The target is an antitoxin Xre/MbcA/ParS-like toxin-binding domain-containing protein from Flavobacteriaceae.

Target sequence: MLEKFYKGDDSWEKFVSVFPKHSSLQCNVDYSQLYNNLNKNEDLSIVIYELLGAENSLKWINENSPALNGLRPVDCLEGNLLNRLKVMLMRF

Starting binder sequence: SNLLFLSREEIRELFRELLKIFREIRRRAKGGDREELSELMSEFMHVHSAFLASEEEEEEGEEEKPVKFDVEKFMKVAKRIKKLYDKVIAAN

Predicted starting complex, target first:
Amino acid sequence: MLEKFYKGDDSWEKFVSVFPKHSSLQCNVDYSQLYNNLNKNEDLSIVIYELLGAENSLKWINENSPALNGLRPVDCLEGNLLNRLKVMLMRF
Amino acid sequence: SNLLFLSREEIRELFRELLKIFREIRRRAKGGDREELSELMSEFMHVHSAFLASEEEEEEGEEEKPVKFDVEKFMKVAKRIKKLYDKVIAAN
Repeated sequence: MLEKFYKGDDSWEKFVSVFPKHSSLQCNVDYSQLYNNLNKNEDLSIVIYELLGAENSLKWINENSPALNGLRPVDCLEGNLLNRLKVMLMRF
Repeated sequence: SNLLFLSREEIRELFRELLKIFREIRRRAKGGDREELSELMSEFMHVHSAFLASEEEEEEGEEEKPVKFDVEKFMKVAKRIKKLYDKVIAAN
């Protein structure tokens, strides 16, 4: 179970802190679309956007992923599935 | 390709290094190069996801098994990323 490697919210928050939080992102149409698709989870949106960029982020969150047991990132926004997605992102 | 003895962390570092290169390309690429980058990132994310899925089954193992993911596909994606990087850098 990949989610067993989630070491808690402090670890996730430290990871998120290495990504820039540009004030102009709120005016970016692609970021806003990503944010809404990710249930308005700002930290998750910033990480995915900064890793993959606008076009790839929107594409990837709708693709089935072997590491998510065939689910899409947009299907992994709560609970243990979210922890699993976070572990996947932190293992870049 | 016989990279059966690379550690999980060594492969993860390689994925991380390729992500840095991808982000450099994203800042510079335009037109068709952006579309090629998008395809490469999708393939990269799928290979990375398959790697994580293959390692999950060993979470309770006594010894880490040799990593067995599609190394040839990974190397092909890596070479295409580097080729695109060289192309985009030369254009700027």

Every structure and binding effect described here is computed rather than measured.

Q: What happens when binder Gly61 changes to Asp?

A: Predicted binding stays about the same. Neither residue at this loop position makes steady contact with the target, and the starting binder remains the parent sequence.

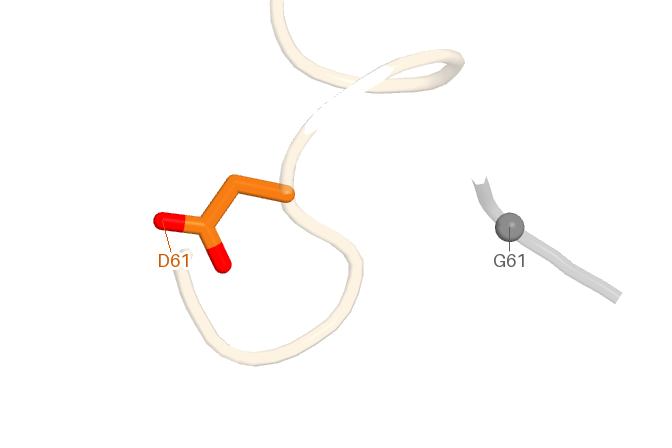
Gly61 to Asp, with no target residue close enough to draw; close-ups show old side chains gray, new ones orange and target residues blue. These views use one predicted model apiece and draw its polar contacts as dashes; the description keeps to bonds found in a majority of the models.

Q: What about binder Glu56 to Arg?

A: Predicted binding again holds level, so Glu stays. In helix 2, it hydrogen-bonds to the backbone of target Met1 and Leu2 and forms a salt bridge with target Arg84. Arg loses these bonds and brings like charges together, so the contacts do not explain the tie.

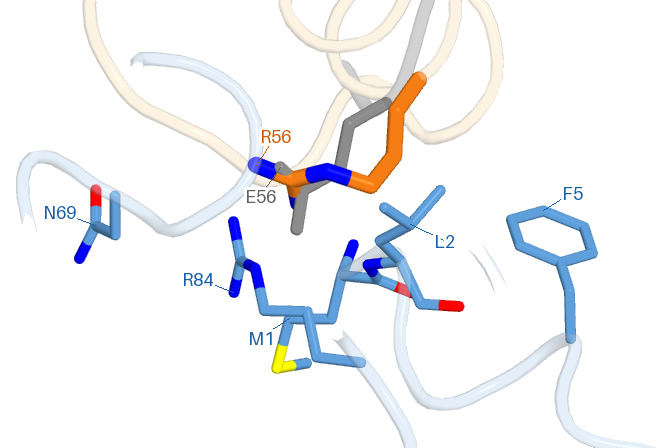
Glu56 to Arg, with target Met1, Leu2 and Arg84.

Q: How does binder Phe22 to Leu fare?

A: It is predicted to boost binding, and becomes the parent sequence. Neither side chain at this helix 1 position steadily touches the target, leaving the gain unexplained.

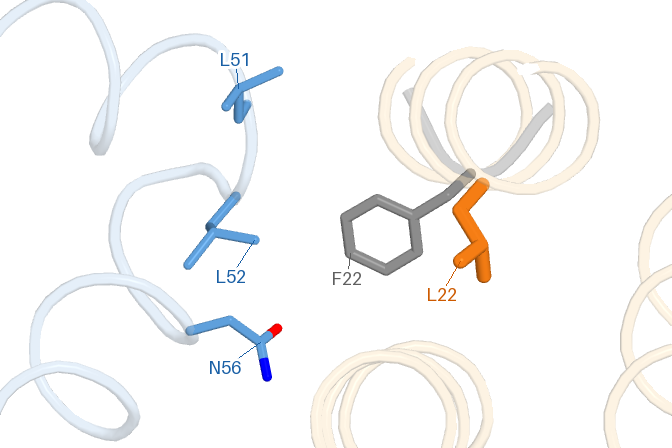
Phe22 to Leu, with target Leu51, Leu52 and Asn56.

Q: Suppose the binder takes Met45 to Lys, Ala53 to Leu and Glu55 to Gln?

A: Predicted binding weakens greatly, and the changes are dropped. No reliable bound arrangement emerges. In the parent sequence, Met45 rests against target Leu52, Trp60 and Phe92, Ala53 touches target Pro66, and Glu55 pairs with target Arg91. Putting a charge into Met45's hydrophobic surroundings is plausibly costly, though this round cannot separate the changes.

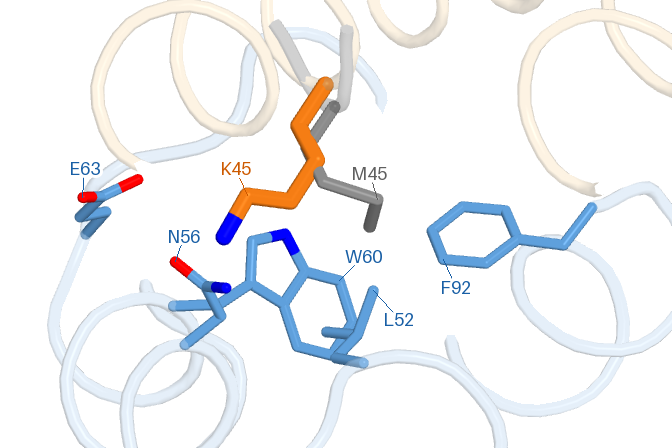
Met45 to Lys, with target Leu52, Trp60 and Phe92.

Q: What does binder Arg26 to Pro do?

A: It is predicted to diminish binding, so Arg stays. Arg hydrogen-bonds to the backbone of target Glu50, Leu51 and Leu52, whereas Pro makes no lasting contact. Pro has no donor for those bonds and may also distort helix 1.

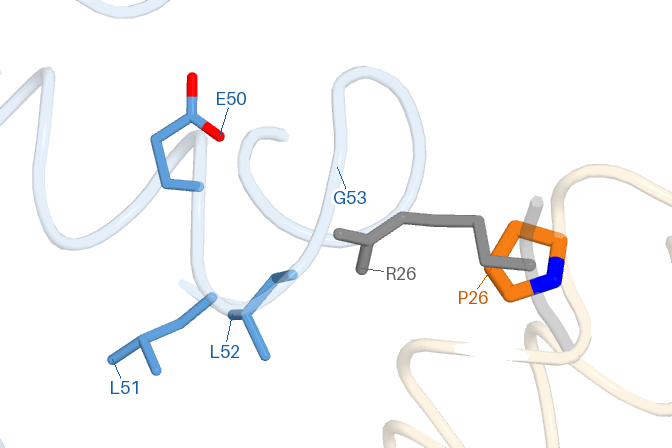
Arg26 to Pro, with target Glu50, Leu51, Leu52 and Gly53.

Q: And binder Arg23 to Tyr, Arg34 to Gln and Phe44 to Leu together?

A: This is a far poorer predicted binder and is set aside. Tyr23 trades a backbone hydrogen bond with target Glu50 for one with Leu51, while binder Arg26 loses its bonds to target Leu51 and Leu52. Leu44 gives up Phe's contact with target Phe92. Either loss could matter; position 34 has no steady contact before or after.

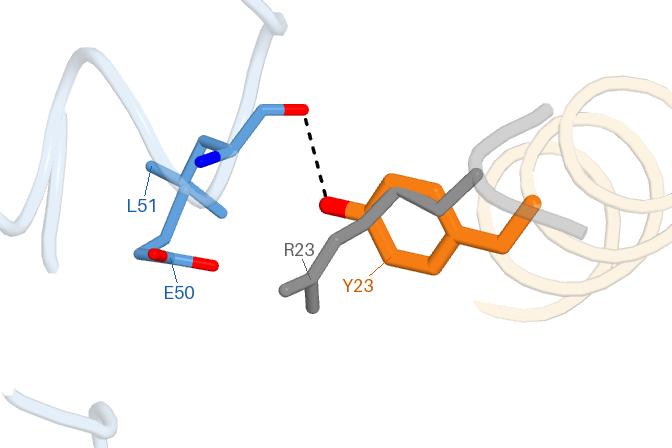
Arg23 to Tyr, with target Glu50 and Leu51.

Q: What follows from binder Arg12 to His?

A: Predicted binding hardly moves, and the parent sequence stands. Arg has no steady partner on the target, and His only grazes target Arg91.

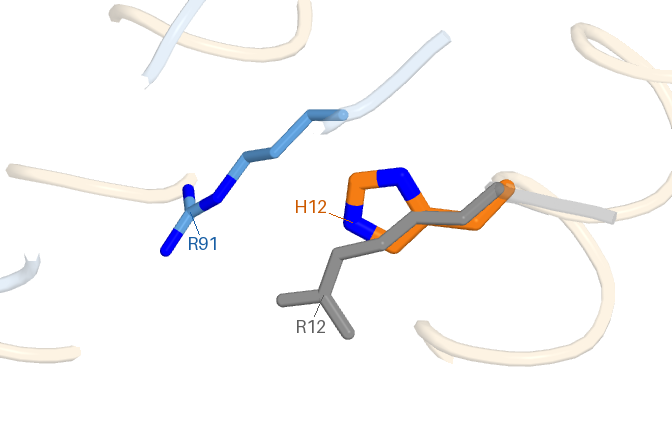
Arg12 to His, with target Arg91.

Q: What if binder Ser49 changes to Leu?

A: The change is predicted to weaken binding and is dropped. Ser hydrogen-bonds to target Ser65 and the backbone of Ala67. Leu instead meets target Trp60, Met88 and Phe92, while binder Phe44, His46 and Leu52 each lose a contact. The new hydrophobic packing apparently cannot repay those losses.

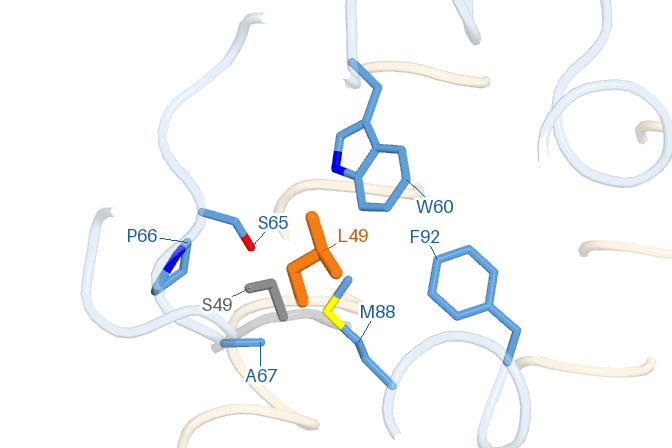
Ser49 to Leu, with target Trp60, Ser65, Ala67, Met88 and Phe92.

Q: And binder Ser49 to Phe?

A: Predicted binding falls sharply, so Ser stays. Phe reaches the same hydrophobic residues as Leu and likewise forfeits the hydrogen bonds. Binder Phe44 and Met45 both lose target Phe92, suggesting that the bulky ring crowds out its neighbours.

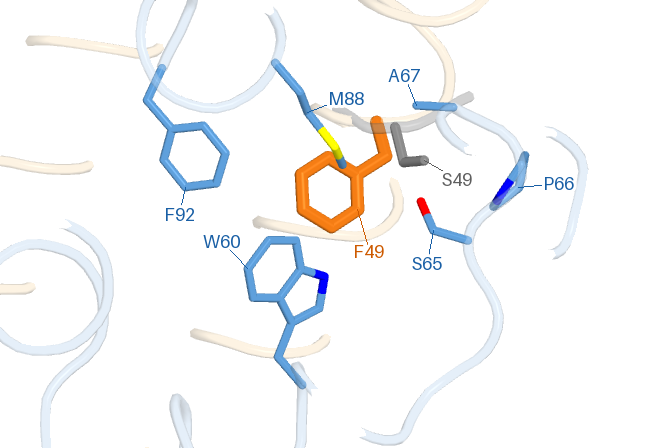
Ser49 to Phe, with target Trp60, Ser65, Ala67, Met88 and Phe92.

Q: How does binder Leu52 to Tyr turn out?

A: It makes a much poorer predicted binder and is discarded. Leu nestles against target Ala67, Met88 and Arg91, but Tyr keeps only Arg91. The site probably lacks room for the ring.

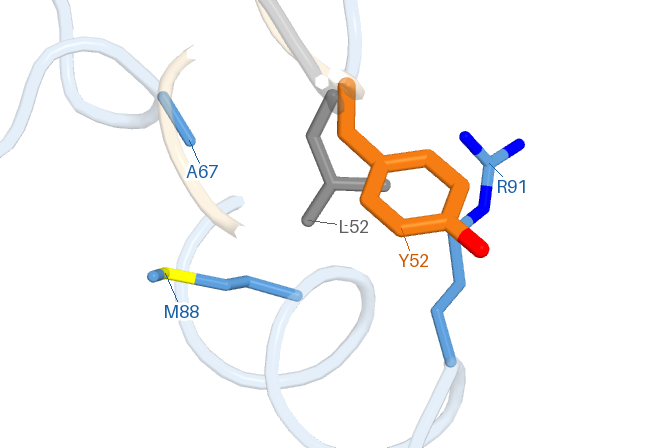
Leu52 to Tyr, with target Ala67, Met88 and Arg91.

Q: What about binder Arg12 to His, Ser38 to Lys and Leu52 to Val?

A: Together they are predicted to strengthen binding, and all enter the parent sequence. His12 now lies against target Arg91 and hydrogen-bonds to its backbone. Lys38 packs against target Lys59, replacing Ser's hydrogen bond. Val52 keeps target Ala67 and Arg91 and exchanges Met88 for Leu2. Binder Glu59 also gains a salt bridge to target Arg91. His12 alone made little difference, but no single change can be credited.

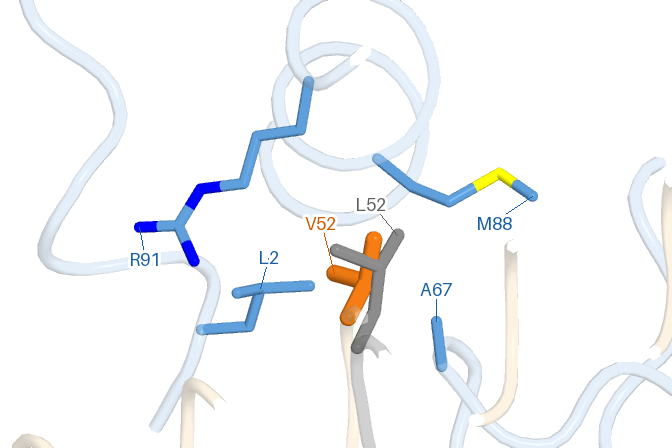
Leu52 to Val, with target Leu2, Ala67, Met88 and Arg91.

Q: Suppose the binder takes Val47 to Ser, Glu55 to Leu and Gly61 to Asp?

A: The set is predicted to diminish binding and is not kept. Positions 47 and 61 have no steady target contact either way. Leu55 merely brushes target Arg91, where Glu formed a salt bridge, and binder Glu59 loses its bridge too. Lost charge pairing is a likely cause.

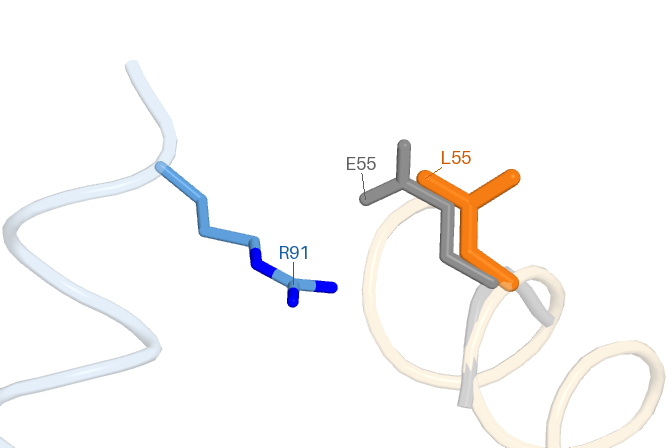
Glu55 to Leu, with target Arg91.

Q: What comes of binder Leu37 to Ile, Ser49 to Asp and Glu55 to Arg?

A: Predicted binding drops steeply, and the parent sequence stands. Ile37 loses a faint contact with target Asn56. Asp49 keeps Ser's hydrogen bonds but brings a charge against target Met88. Arg55 replaces the salt bridge to target Arg91 with neighbouring positive charges. Either new charge might be responsible.

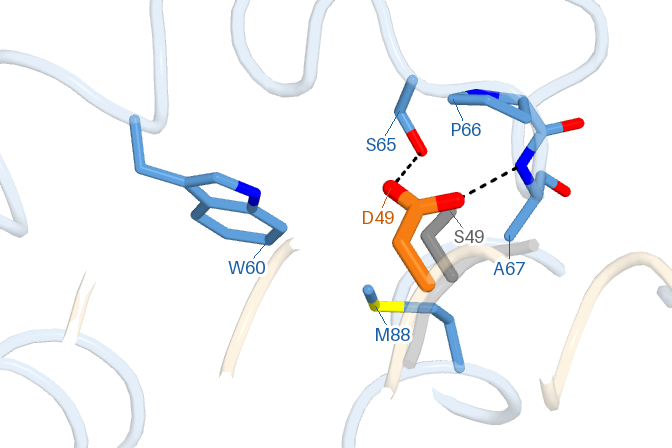
Ser49 to Asp, with target Ser65, Pro66, Ala67 and Met88.

Q: What does binder Glu55 to Leu do alone?

A: It gives a poorer predicted binder, so Glu stays. The salt bridge to target Arg91 dwindles to a glancing contact. This change is enough to do harm by itself, which suggests that the negative charge matters.

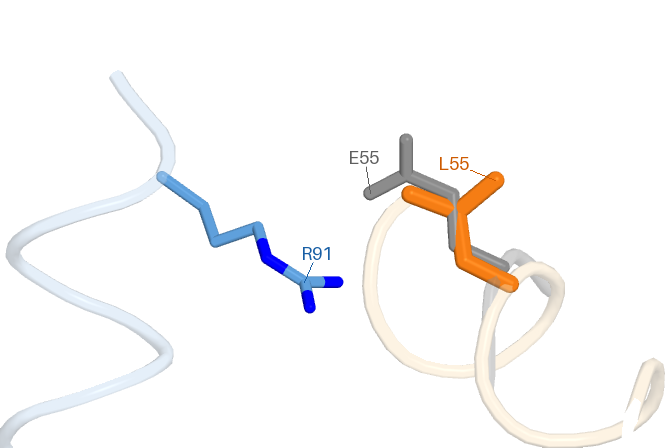
Glu55 to Leu, with target Arg91.

Q: How about binder His12 to Trp, Arg16 to Leu and Ser42 to Asn?

A: These are predicted to weaken binding and are left behind. Trp12 and Leu16 still touch target Arg91 and Phe92, respectively, but lose the hydrogen bonds to their backbones. Asn42 keeps Ser's bond to target Glu63 but not the one to Lys59. Packing seems a poor substitute, though the individual effects are unknown.

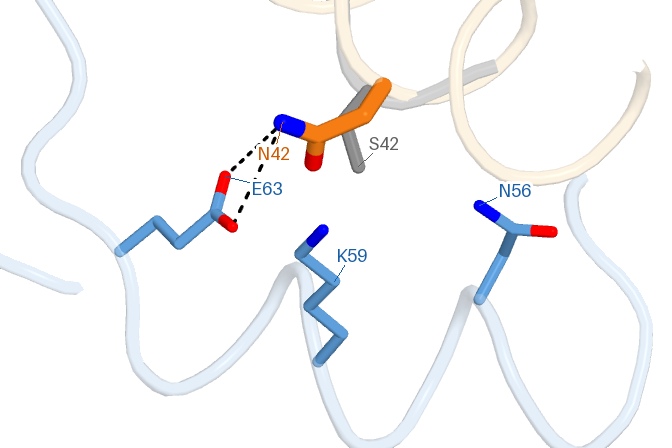
Ser42 to Asn, with target Asn56, Lys59 and Glu63.

Q: What happens with binder Val77 to Ile?

A: Predicted binding is essentially unchanged, and Val stays. This conservative swap lies in helix 3, where neither residue holds a target contact.

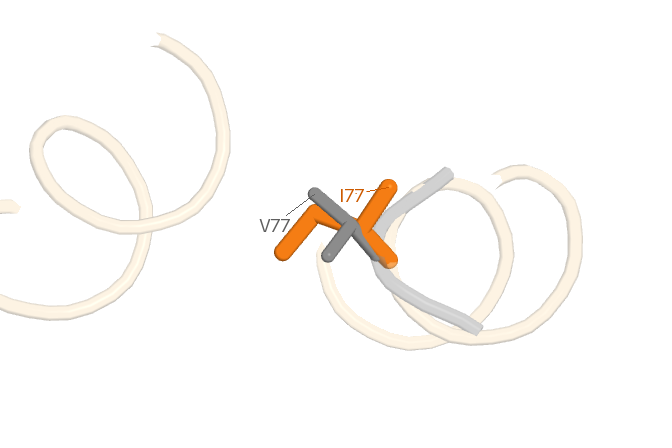
Val77 to Ile, with no target residue close enough to draw.

Q: And binder Met41 to Val, Ala53 to Lys and Gly61 to Asp?

A: The result is a better predicted binder and becomes the parent sequence. Val41 keeps target Asn56 but loses Leu52. Lys53 still touches target Pro66 and adds a hydrogen bond to Asn69, despite sitting near positively charged Arg84. Asp61 has no steady partner and was neutral alone earlier. The new bond may help, but its share is untested.

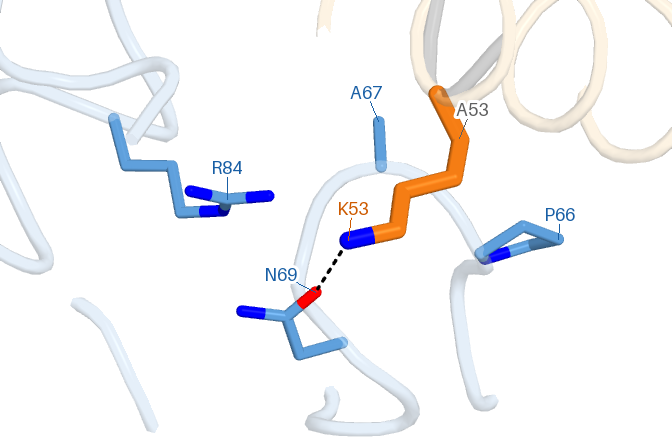
Ala53 to Lys, with target Pro66, Asn69 and Arg84.

Q: What about binder His12 to Asp, Arg34 to Lys and Leu37 to Arg?

A: They are predicted to diminish binding greatly and are dropped. Asp12 loses target Arg91, Lys34 loses Arg's salt bridge to target Glu55, and binder Arg16 loses its bond to target Phe92. Arg37 gains a hydrogen bond to target Asn56, apparently too little to compensate.

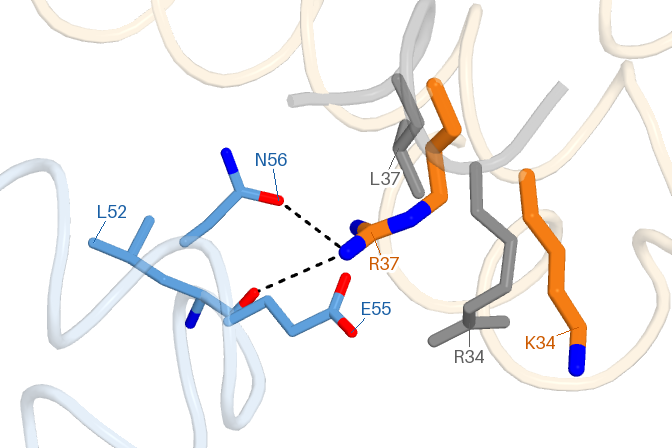
Leu37 to Arg and Arg34 to Lys, with target Leu52, Glu55 and Asn56.

The best design, a far better predicted binder than the start, carries Arg12 to His, Phe22 to Leu, Ser38 to Lys, Met41 to Val, Leu52 to Val, Ala53 to Lys and Gly61 to Asp.

Final binder sequence: SNLLFLSREEIHELFRELLKILREIRRRAKGGDREELKELVSEFMHVHSAFVKSEEEEEEDEEEKPVKFDVEKFMKVAKRIKKLYDKVIAAN

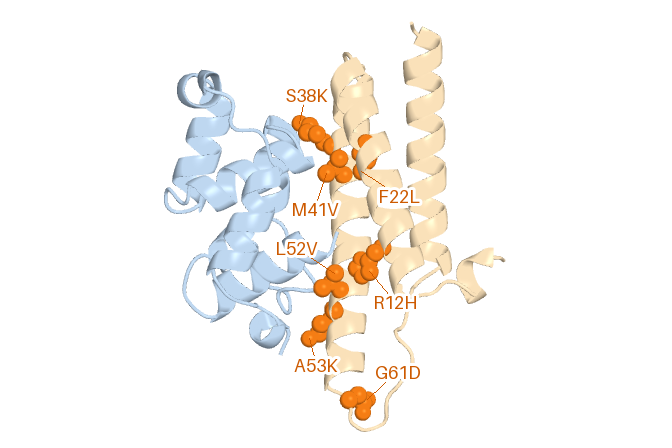
The final complex, with the target pale blue, the binder pale orange and changed side chains as orange spheres.

For this target, the predictions favor a binder whose first two helices surround target Phe92 with hydrophobic side chains, including Leu19, Phe44 and Met45. They favor hydrogen-bond donors at binder positions 12, 16, 23 and 26 to meet the target's backbone, with the clearest evidence for Arg26. The binder also does best with small, polar Ser at 49, an aliphatic residue at 52, Leu at 22, and Glu at 55 to pair with target Arg91.

The predictions argue against bulky hydrophobic residues at binder position 49, Tyr at 52, Pro at 26 and removing the negative charge at 55. Charges at 45 or 49 also look unfavorable, although they appear only alongside other changes.